# A helical minibinder for an Rrf2 family regulator

The target is an Rrf2 family transcriptional regulator from Paenibacillus, or possibly one domain of it. The site is mostly helical, with a few adjoining loops.

Target sequence: MEANKKEAPNAKWFGYALQSLAILAIHNGVCPSCEIAVKMESQATLLRRIMAQLSKYNLVVAKEGRDGGYLLAKPAAQITFADVYRALQLSEPLSQALLDSTSEGIFGKEMQCYFTKFAGDWQKRVLFELEQRTIADLTIGFELK

The starting binder has 76 residues and meets the site with two helices: SALDSLKEMLKELEEEFEEFQRENKEFLEELAKEAKEKGTKEAEQKLKRAQIISTFMNVFYKAEIAFLSELIKFLN

Here is the predicted structure of the unmutated complex.
Amino acid sequence: MEANKKEAPNAKWFGYALQSLAILAIHNGVCPSCEIAVKMESQATLLRRIMAQLSKYNLVVAKEGRDGGYLLAKPAAQITFADVYRALQLSEPLSQALLDSTSEGIFGKEMQCYFTKFAGDWQKRVLFELEQRTIADLTIGFELK
Amino acid sequence: SALDSLKEMLKELEEEFEEFQRENKEFLEELAKEAKEKGTKEAEQKLKRAQIISTFMNVFYKAEIAFLSELIKFLN
């Protein structure tokens, strides 16, 4: 069906989100959405979906009106790569698919619980690595001392 | 069929990773060429940012592929 690919955030969303947040951090103020899309060479529709997700998790703020656009909701140094991973819910489609597959009767409830916990532990390990970097790391050379 | 579904997911993920690697290589080569031609600090910083993002994108793909591969292995 048409919806199965467009509804699943993936690693490309993560890359685009990091780039857009870096652009906002460097812009240092409200950045028009068209300027972000041009700098990322990305489709405006995809950018809008990503920004909506980031806004839902309080990483960006959408400003309306003639001076509208986006800005960071908090300092770049306070936004970790892990925060972005969580905001995009990158593991949710995989976890849900595994859960759905295990419920088809091949696994009992005990095995379903085991794989759910296994997926969660794996996600925690990925998040630990991602917590070591912030959006500020992407703005090296633009920071004032 | 659950196993078949997981194998299909792995195949699709591996194909997505290959596409990403191809597109990302071209992107980084273009940025590297720009940085060399312009010689500006701004162009070099753009390249470094792209390289950092690329590194973590590879970590994601490899981690997801490894996880799915291990799950399929357990089911065999």

All structures and binding effects here are computer predictions, not laboratory measurements. Each candidate makes one or more swaps in the incumbent, the best binder so far.

## Along the second helix

I52R and L71D replace binder residues resting on target Phe81 and Leu138, and on Leu98 and Phe115, respectively. Does the binder attach better? No, it is predicted to attach less well, and has no reliable pose. Both swaps bring charge to greasy surfaces, a likely cost.

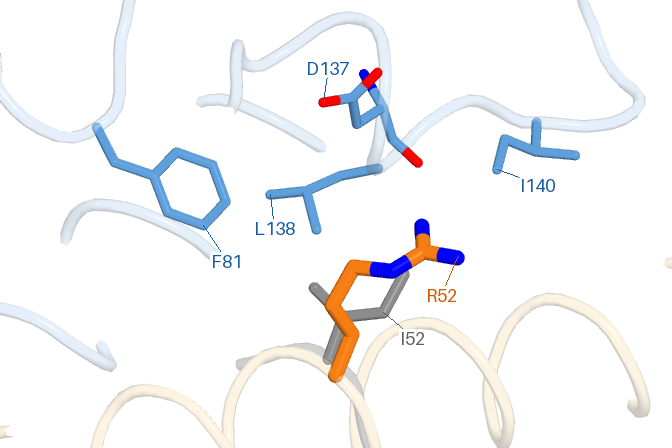
I52R, overlaid on the earlier design's pose near target Phe81 and Leu138, with the old side chain gray, the new one orange and target residues blue. Each close-up shows one of several predicted models, with close polar atoms joined by dashes; the description keeps to bonds found in a majority of the models.

M57L changes a contact with target Ala11, Phe14 and Gly15, and F67M one with Leu94, Phe118, Ala119 and Trp122. Which binds more tightly, candidate or incumbent? The incumbent, by prediction. The candidate's placement is uncertain. Both swaps stay hydrophobic, so shape may matter, perhaps the lost ring.

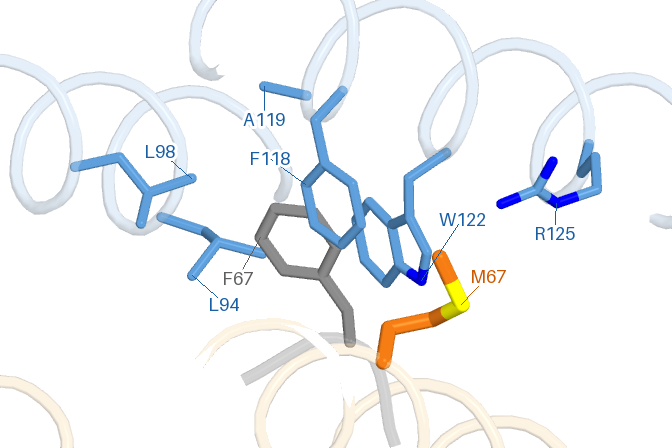
F67M beside target Leu94, Phe118 and Trp122.

V59F enlarges a residue with no steady contact, while F67Y adds a hydroxyl to that same ring. Does the binder's hold change? Yes, it is predicted to hold far better, and both swaps carry forward. Binder Phe59 reaches target Val126 and Glu129, Tyr67 keeps the old ring's partners, and binder Glu64 gains target Leu94. The added surface plausibly helps, though neither swap is tested alone.

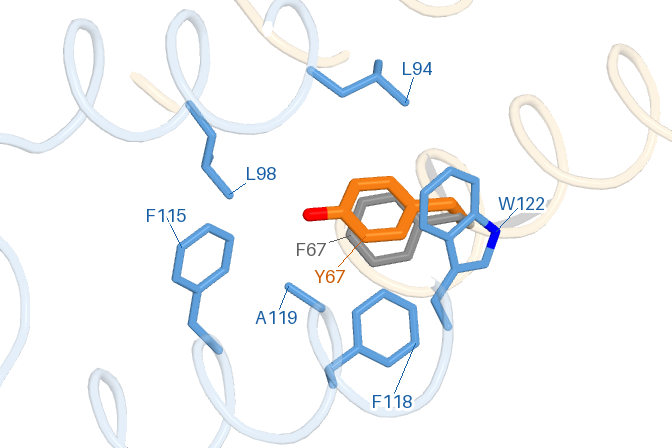
F67Y among target Leu94, Phe118, Ala119 and Trp122.

K41P, F59M and Y61R alter residues that respectively graze target Gly141, cover Val126 and Glu129, and touch Ala11. Is this a poorer binder? Yes, far poorer in the model, with no dependable pose. Losing two rings or putting proline in a helix could each be responsible.

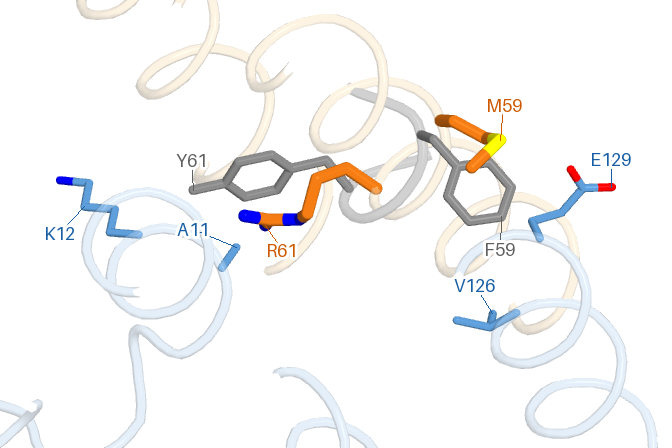
F59M and Y61R with target Ala11, Lys12, Val126 and Glu129.

I52V and E64D shorten side chains lying on target Phe81 and Leu138, and on Leu94 and Trp122; E70Q neutralizes one against Phe118. Is attachment better? No, predicted attachment is much weaker, and no clear pose emerges. The shorter side chains may fall short of their partners.

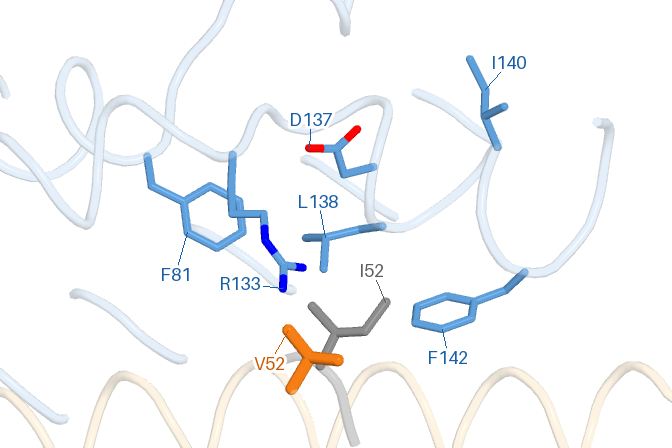
I52V near target Phe81 and Leu138.

L68K puts lysine in place of a leucine touching target Leu94. Which version binds more tightly? The incumbent is expected to. The lysine still meets Leu94, but contacts shift nearby, and binder Glu64 loses that same partner. Leucine probably makes a better cover for this nonpolar spot.

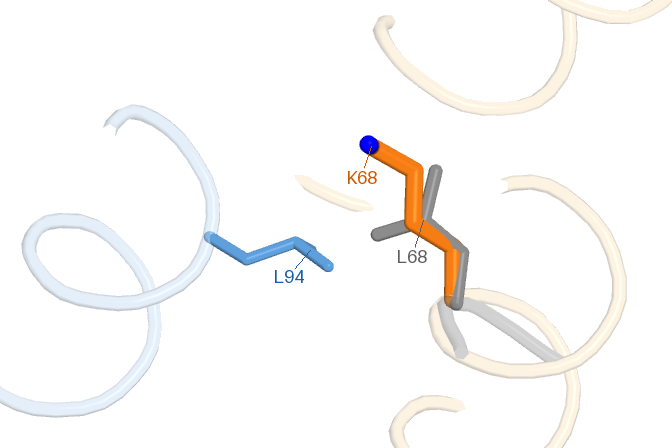
L68K beside target Leu94.

## The first helix and the flanks of the site

M9Q changes a first-helix residue on target Pro93 and Ala97, and E70S shortens the one on Phe118. Does the hold differ? Yes, the modelled hold is far weaker, without a trustworthy pose. Either swap could remove useful nonpolar contact, since even glutamate packs through its carbon stem.

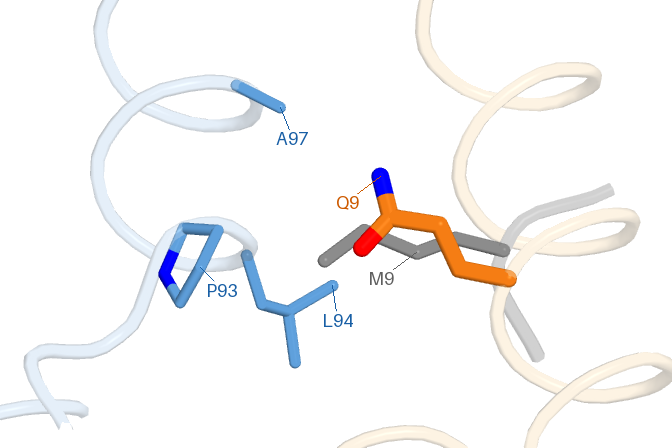
M9Q near target Pro93, Leu94 and Ala97.

A2I, E64P and F74Y alter contacts with target Ser101, with Leu94 and Trp122, and with Met111 and Tyr114, respectively. Is the candidate poorer? Yes, it is predicted to be much poorer, and its position is unresolved. A mid-helix proline is a natural suspect, but is not tested alone.

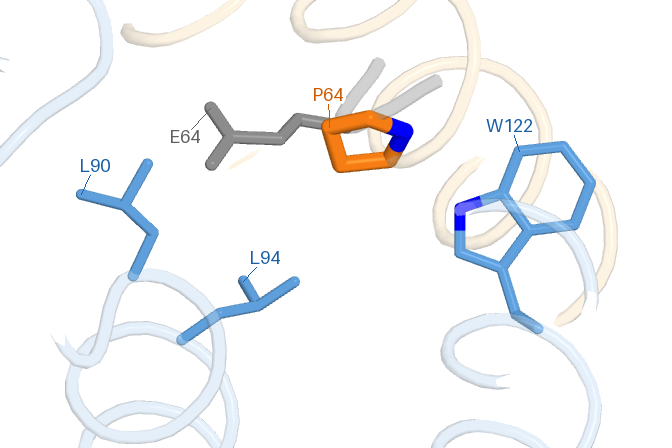
E64P near target Leu90, Leu94 and Trp122.

R49M removes the charge from a side chain resting on target Leu138. Does the binder attach better? No, far less well by prediction. Methionine keeps Leu138 and adds Phe142, while binder Glu64 loses target Leu94. These contacts do not readily explain so large a drop.

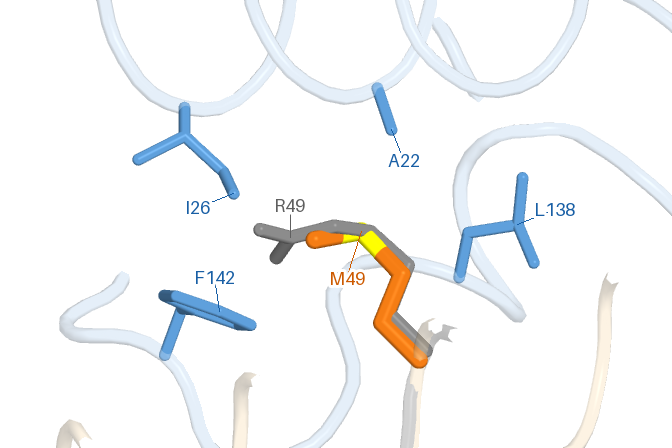
R49M with target Ile26, Leu138 and Phe142.

I52E puts an acid where isoleucine meets target Phe81 and Leu138. Which is the tighter binder? The incumbent, by a wide computed margin. The candidate has no reliable pose. This lone swap suggests that the patch needs a well-fitting hydrophobic partner, consistent with the earlier arginine and valine candidates.

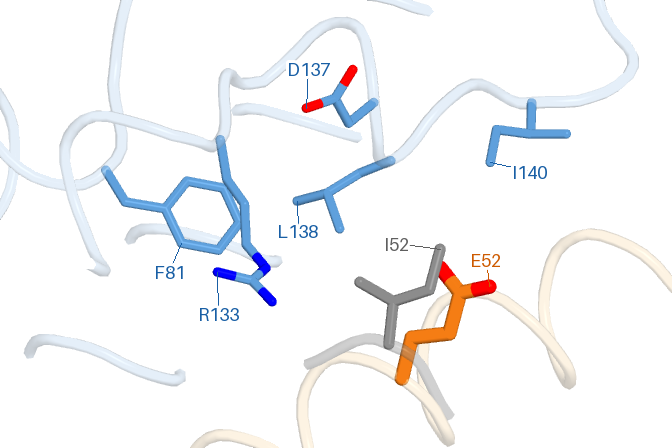
I52E near target Phe81, Asp137 and Leu138.

## Around target Trp122 and Phe142

A63K lengthens an alanine that lies against target Trp122 and shares a backbone hydrogen bond with it. Does the hold change? Yes, the predicted hold is much weaker, and placement becomes uncertain. There is probably too little room for lysine.

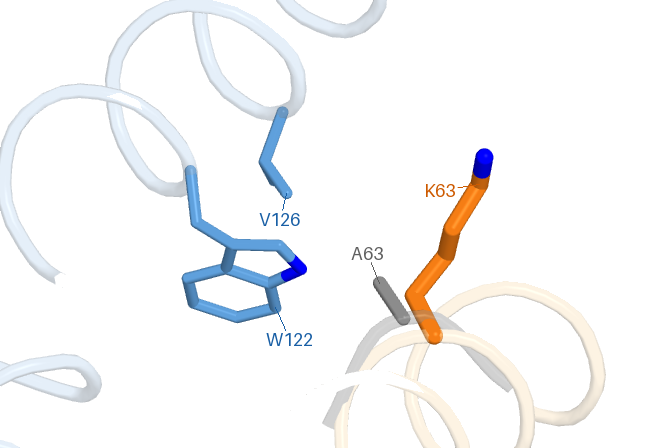
A63K beside target Trp122 and Val126.

A63L enlarges that alanine with a nonpolar group, and L68Y puts a ring at the contact with target Leu94. Is this binder poorer? Yes, far poorer in the prediction. Both residues keep their partners, but the hydrogen bond disappears and binder Phe59 loses target Val126. Crowding at position 63 would fit both this result and the lysine's, though L68Y may contribute.

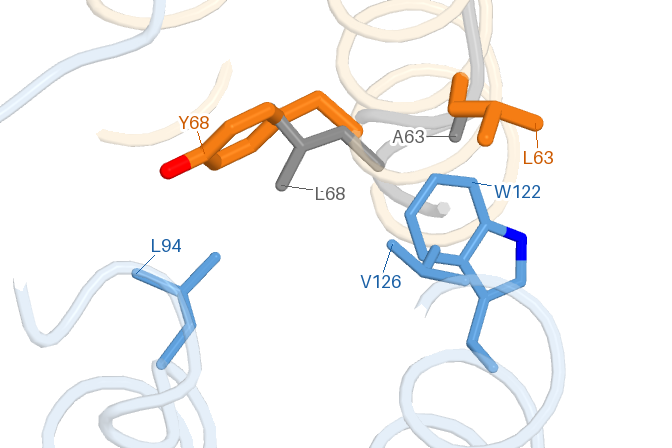
A63L and L68Y with target Leu94, Trp122 and Val126.

Q45M replaces a glutamine that touches target Gly141 and Phe142 and hydrogen-bonds to the glycine's backbone; R49Y replaces the arginine on Leu138. Is attachment improved? No, it is modelled as far weaker, with no convincing pose. Since R49M alone also fares badly, losing the arginine is a plausible cause.

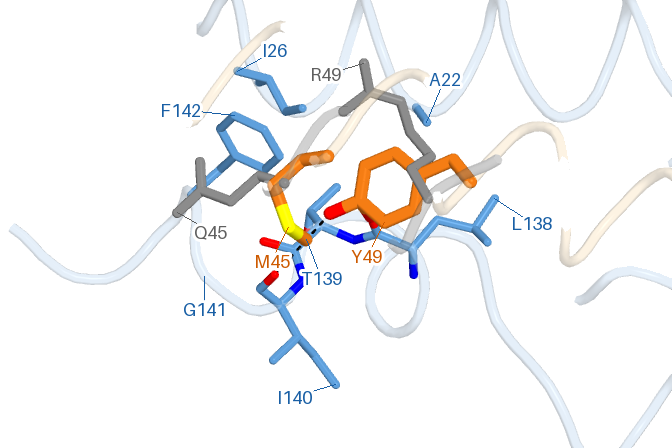
Q45M and R49Y near target Leu138, Gly141 and Phe142.

## From the binder's tail to its first helix

F74M trades a ring on target Met111 and Tyr114 for a flexible chain. Which binds more tightly? The candidate does in the model, and becomes the incumbent. Methionine touches target Tyr114, Phe115 and Phe118, and binder Leu75 gains Phe115, although two other contacts fade. Flexibility probably helps it settle among the rings.

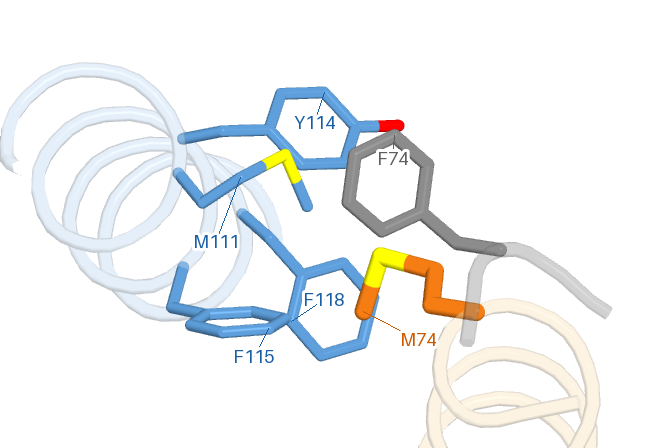
F74M among target Met111, Tyr114, Phe115 and Phe118.

E12W changes a residue grazing target Lys6, and M57E one on Gly15. Y67R replaces the tyrosine that contacts target Leu94, Phe118 and Trp122 and hydrogen-bonds to the leucine's backbone. Does the hold differ? Yes, it is predicted to weaken greatly, leaving no dependable pose. The new charges at 57 and 67 probably suit their nonpolar surroundings poorly.

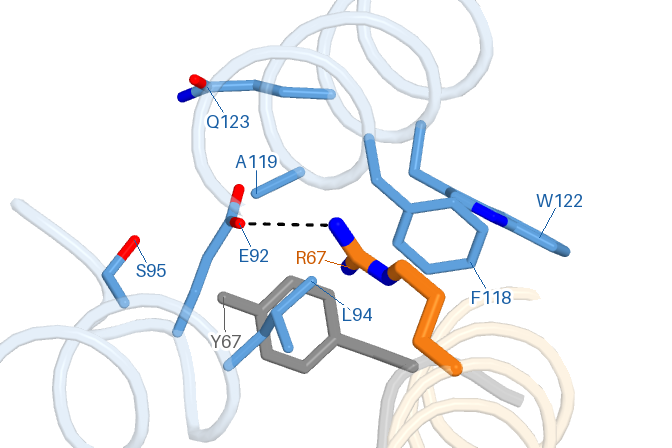
Y67R near target Leu94, Phe118 and Trp122.

E12Q and E16L remove two first-helix acids, one just brushing target Lys6 and the other without a steady partner. Is the result a poorer binder? Yes, the computed loss is large. Neither replacement makes steady contact, and the contacts leave the loss unexplained.

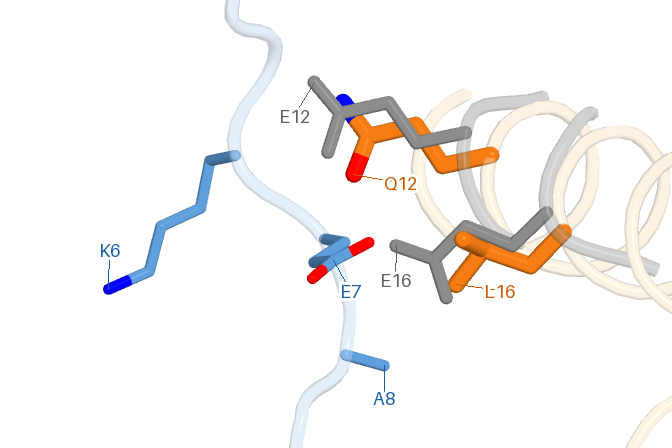
E12Q and E16L with target Lys6, Glu7 and Ala8.

## Near target Phe81 and Lys12

Q45A shrinks the residue on target Gly141 and Phe142. F56T removes a ring from Phe81, Leu130 and Arg133, and F60L one from Ala11, Tyr85 and Leu90. Does the binder attach better? Yes, it is predicted to, and all three swaps are kept. Binder Ala45 retains its partners, while Thr56 and Leu60 both reach target Phe14 and keep Phe81 and Tyr85, respectively. Smaller side chains may let the helix seat better, though credit cannot be divided.

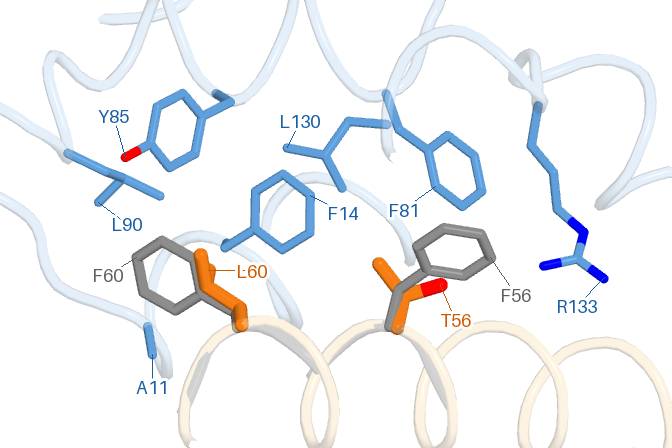
F56T and F60L near target Phe14, Phe81 and Tyr85.

I52R, M57H and L71V alter contacts with target Phe81, Arg133 and Leu138, with Ala11 and Gly15, and with Leu98, respectively. Which design binds more tightly? The incumbent, by far, according to the prediction. Binder Arg52 and His57 hydrogen-bond to the backbones of target Asp137 and Ala11, and Val71 adds Phe118. Position 52 loses its packing, however, which may outweigh those gains.

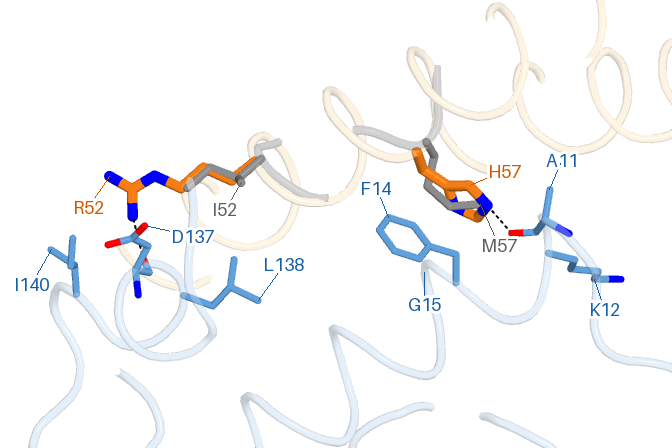
I52R and M57H with target Ala11, Phe14, Asp137 and Leu138.

E16D shortens an acid that skims target Asn10 and Lys12, and E23Q neutralizes one with no steady contact. Does the hold change? Not really; it is predicted to be about the same, so the incumbent stays. Neither new residue has a lasting partner, as might be expected at the interface's edge.

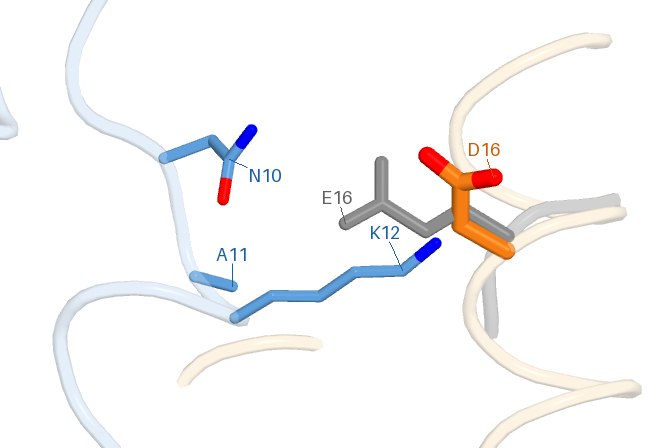
E16D near target Asn10, Ala11 and Lys12.

## What the target wants

The best design carries Q45A, F56T, V59F, F60L, F67Y and F74M, and is predicted to bind far better than the starting binder: SALDSLKEMLKELEEEFEEFQRENKEFLEELAKEAKEKGTKEAEAKLKRAQIISTTMNFLYKAEIAYLSELIKMLN

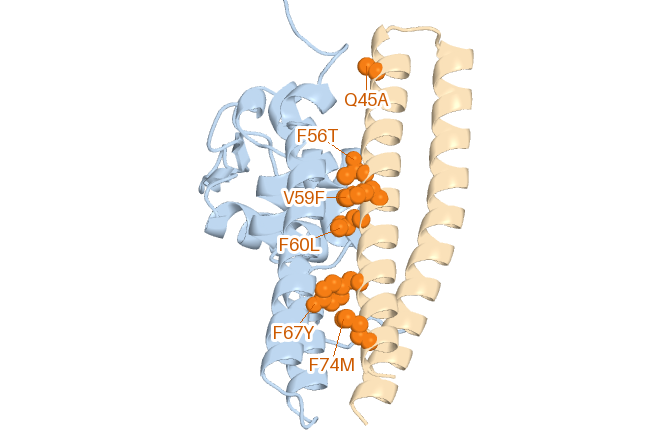
The final complex, with the target pale blue, the binder pale orange and the side chains changed from the start as orange spheres.

The predictions favor a largely hydrophobic face on the binder's second helix. Single swaps give the clearest guidance: isoleucine at 52 against target Phe81 and Leu138, arginine at 49 beside Leu138, little alanine at 63 against Trp122, leucine at 68 on Leu94, and flexible methionine at 74 among Tyr114, Phe115 and Phe118.

Combined swaps support aromatic rings at binder positions 59 and 67, on either side of Ala63, and smaller residues at 45, 56 and 60. The favored design also keeps nonpolar side chains at 9, 57 and 71, and glutamates that pack at 64 and 70.

The models argue against charge at 52 or 68, bulk at 63 and, less directly, proline within the second helix. They also advise care in removing binder Arg49, or Glu12 and Glu16 together, since these matter more than their contacts suggest. Extra contacts or hydrogen bonds alone do not ensure better predicted binding.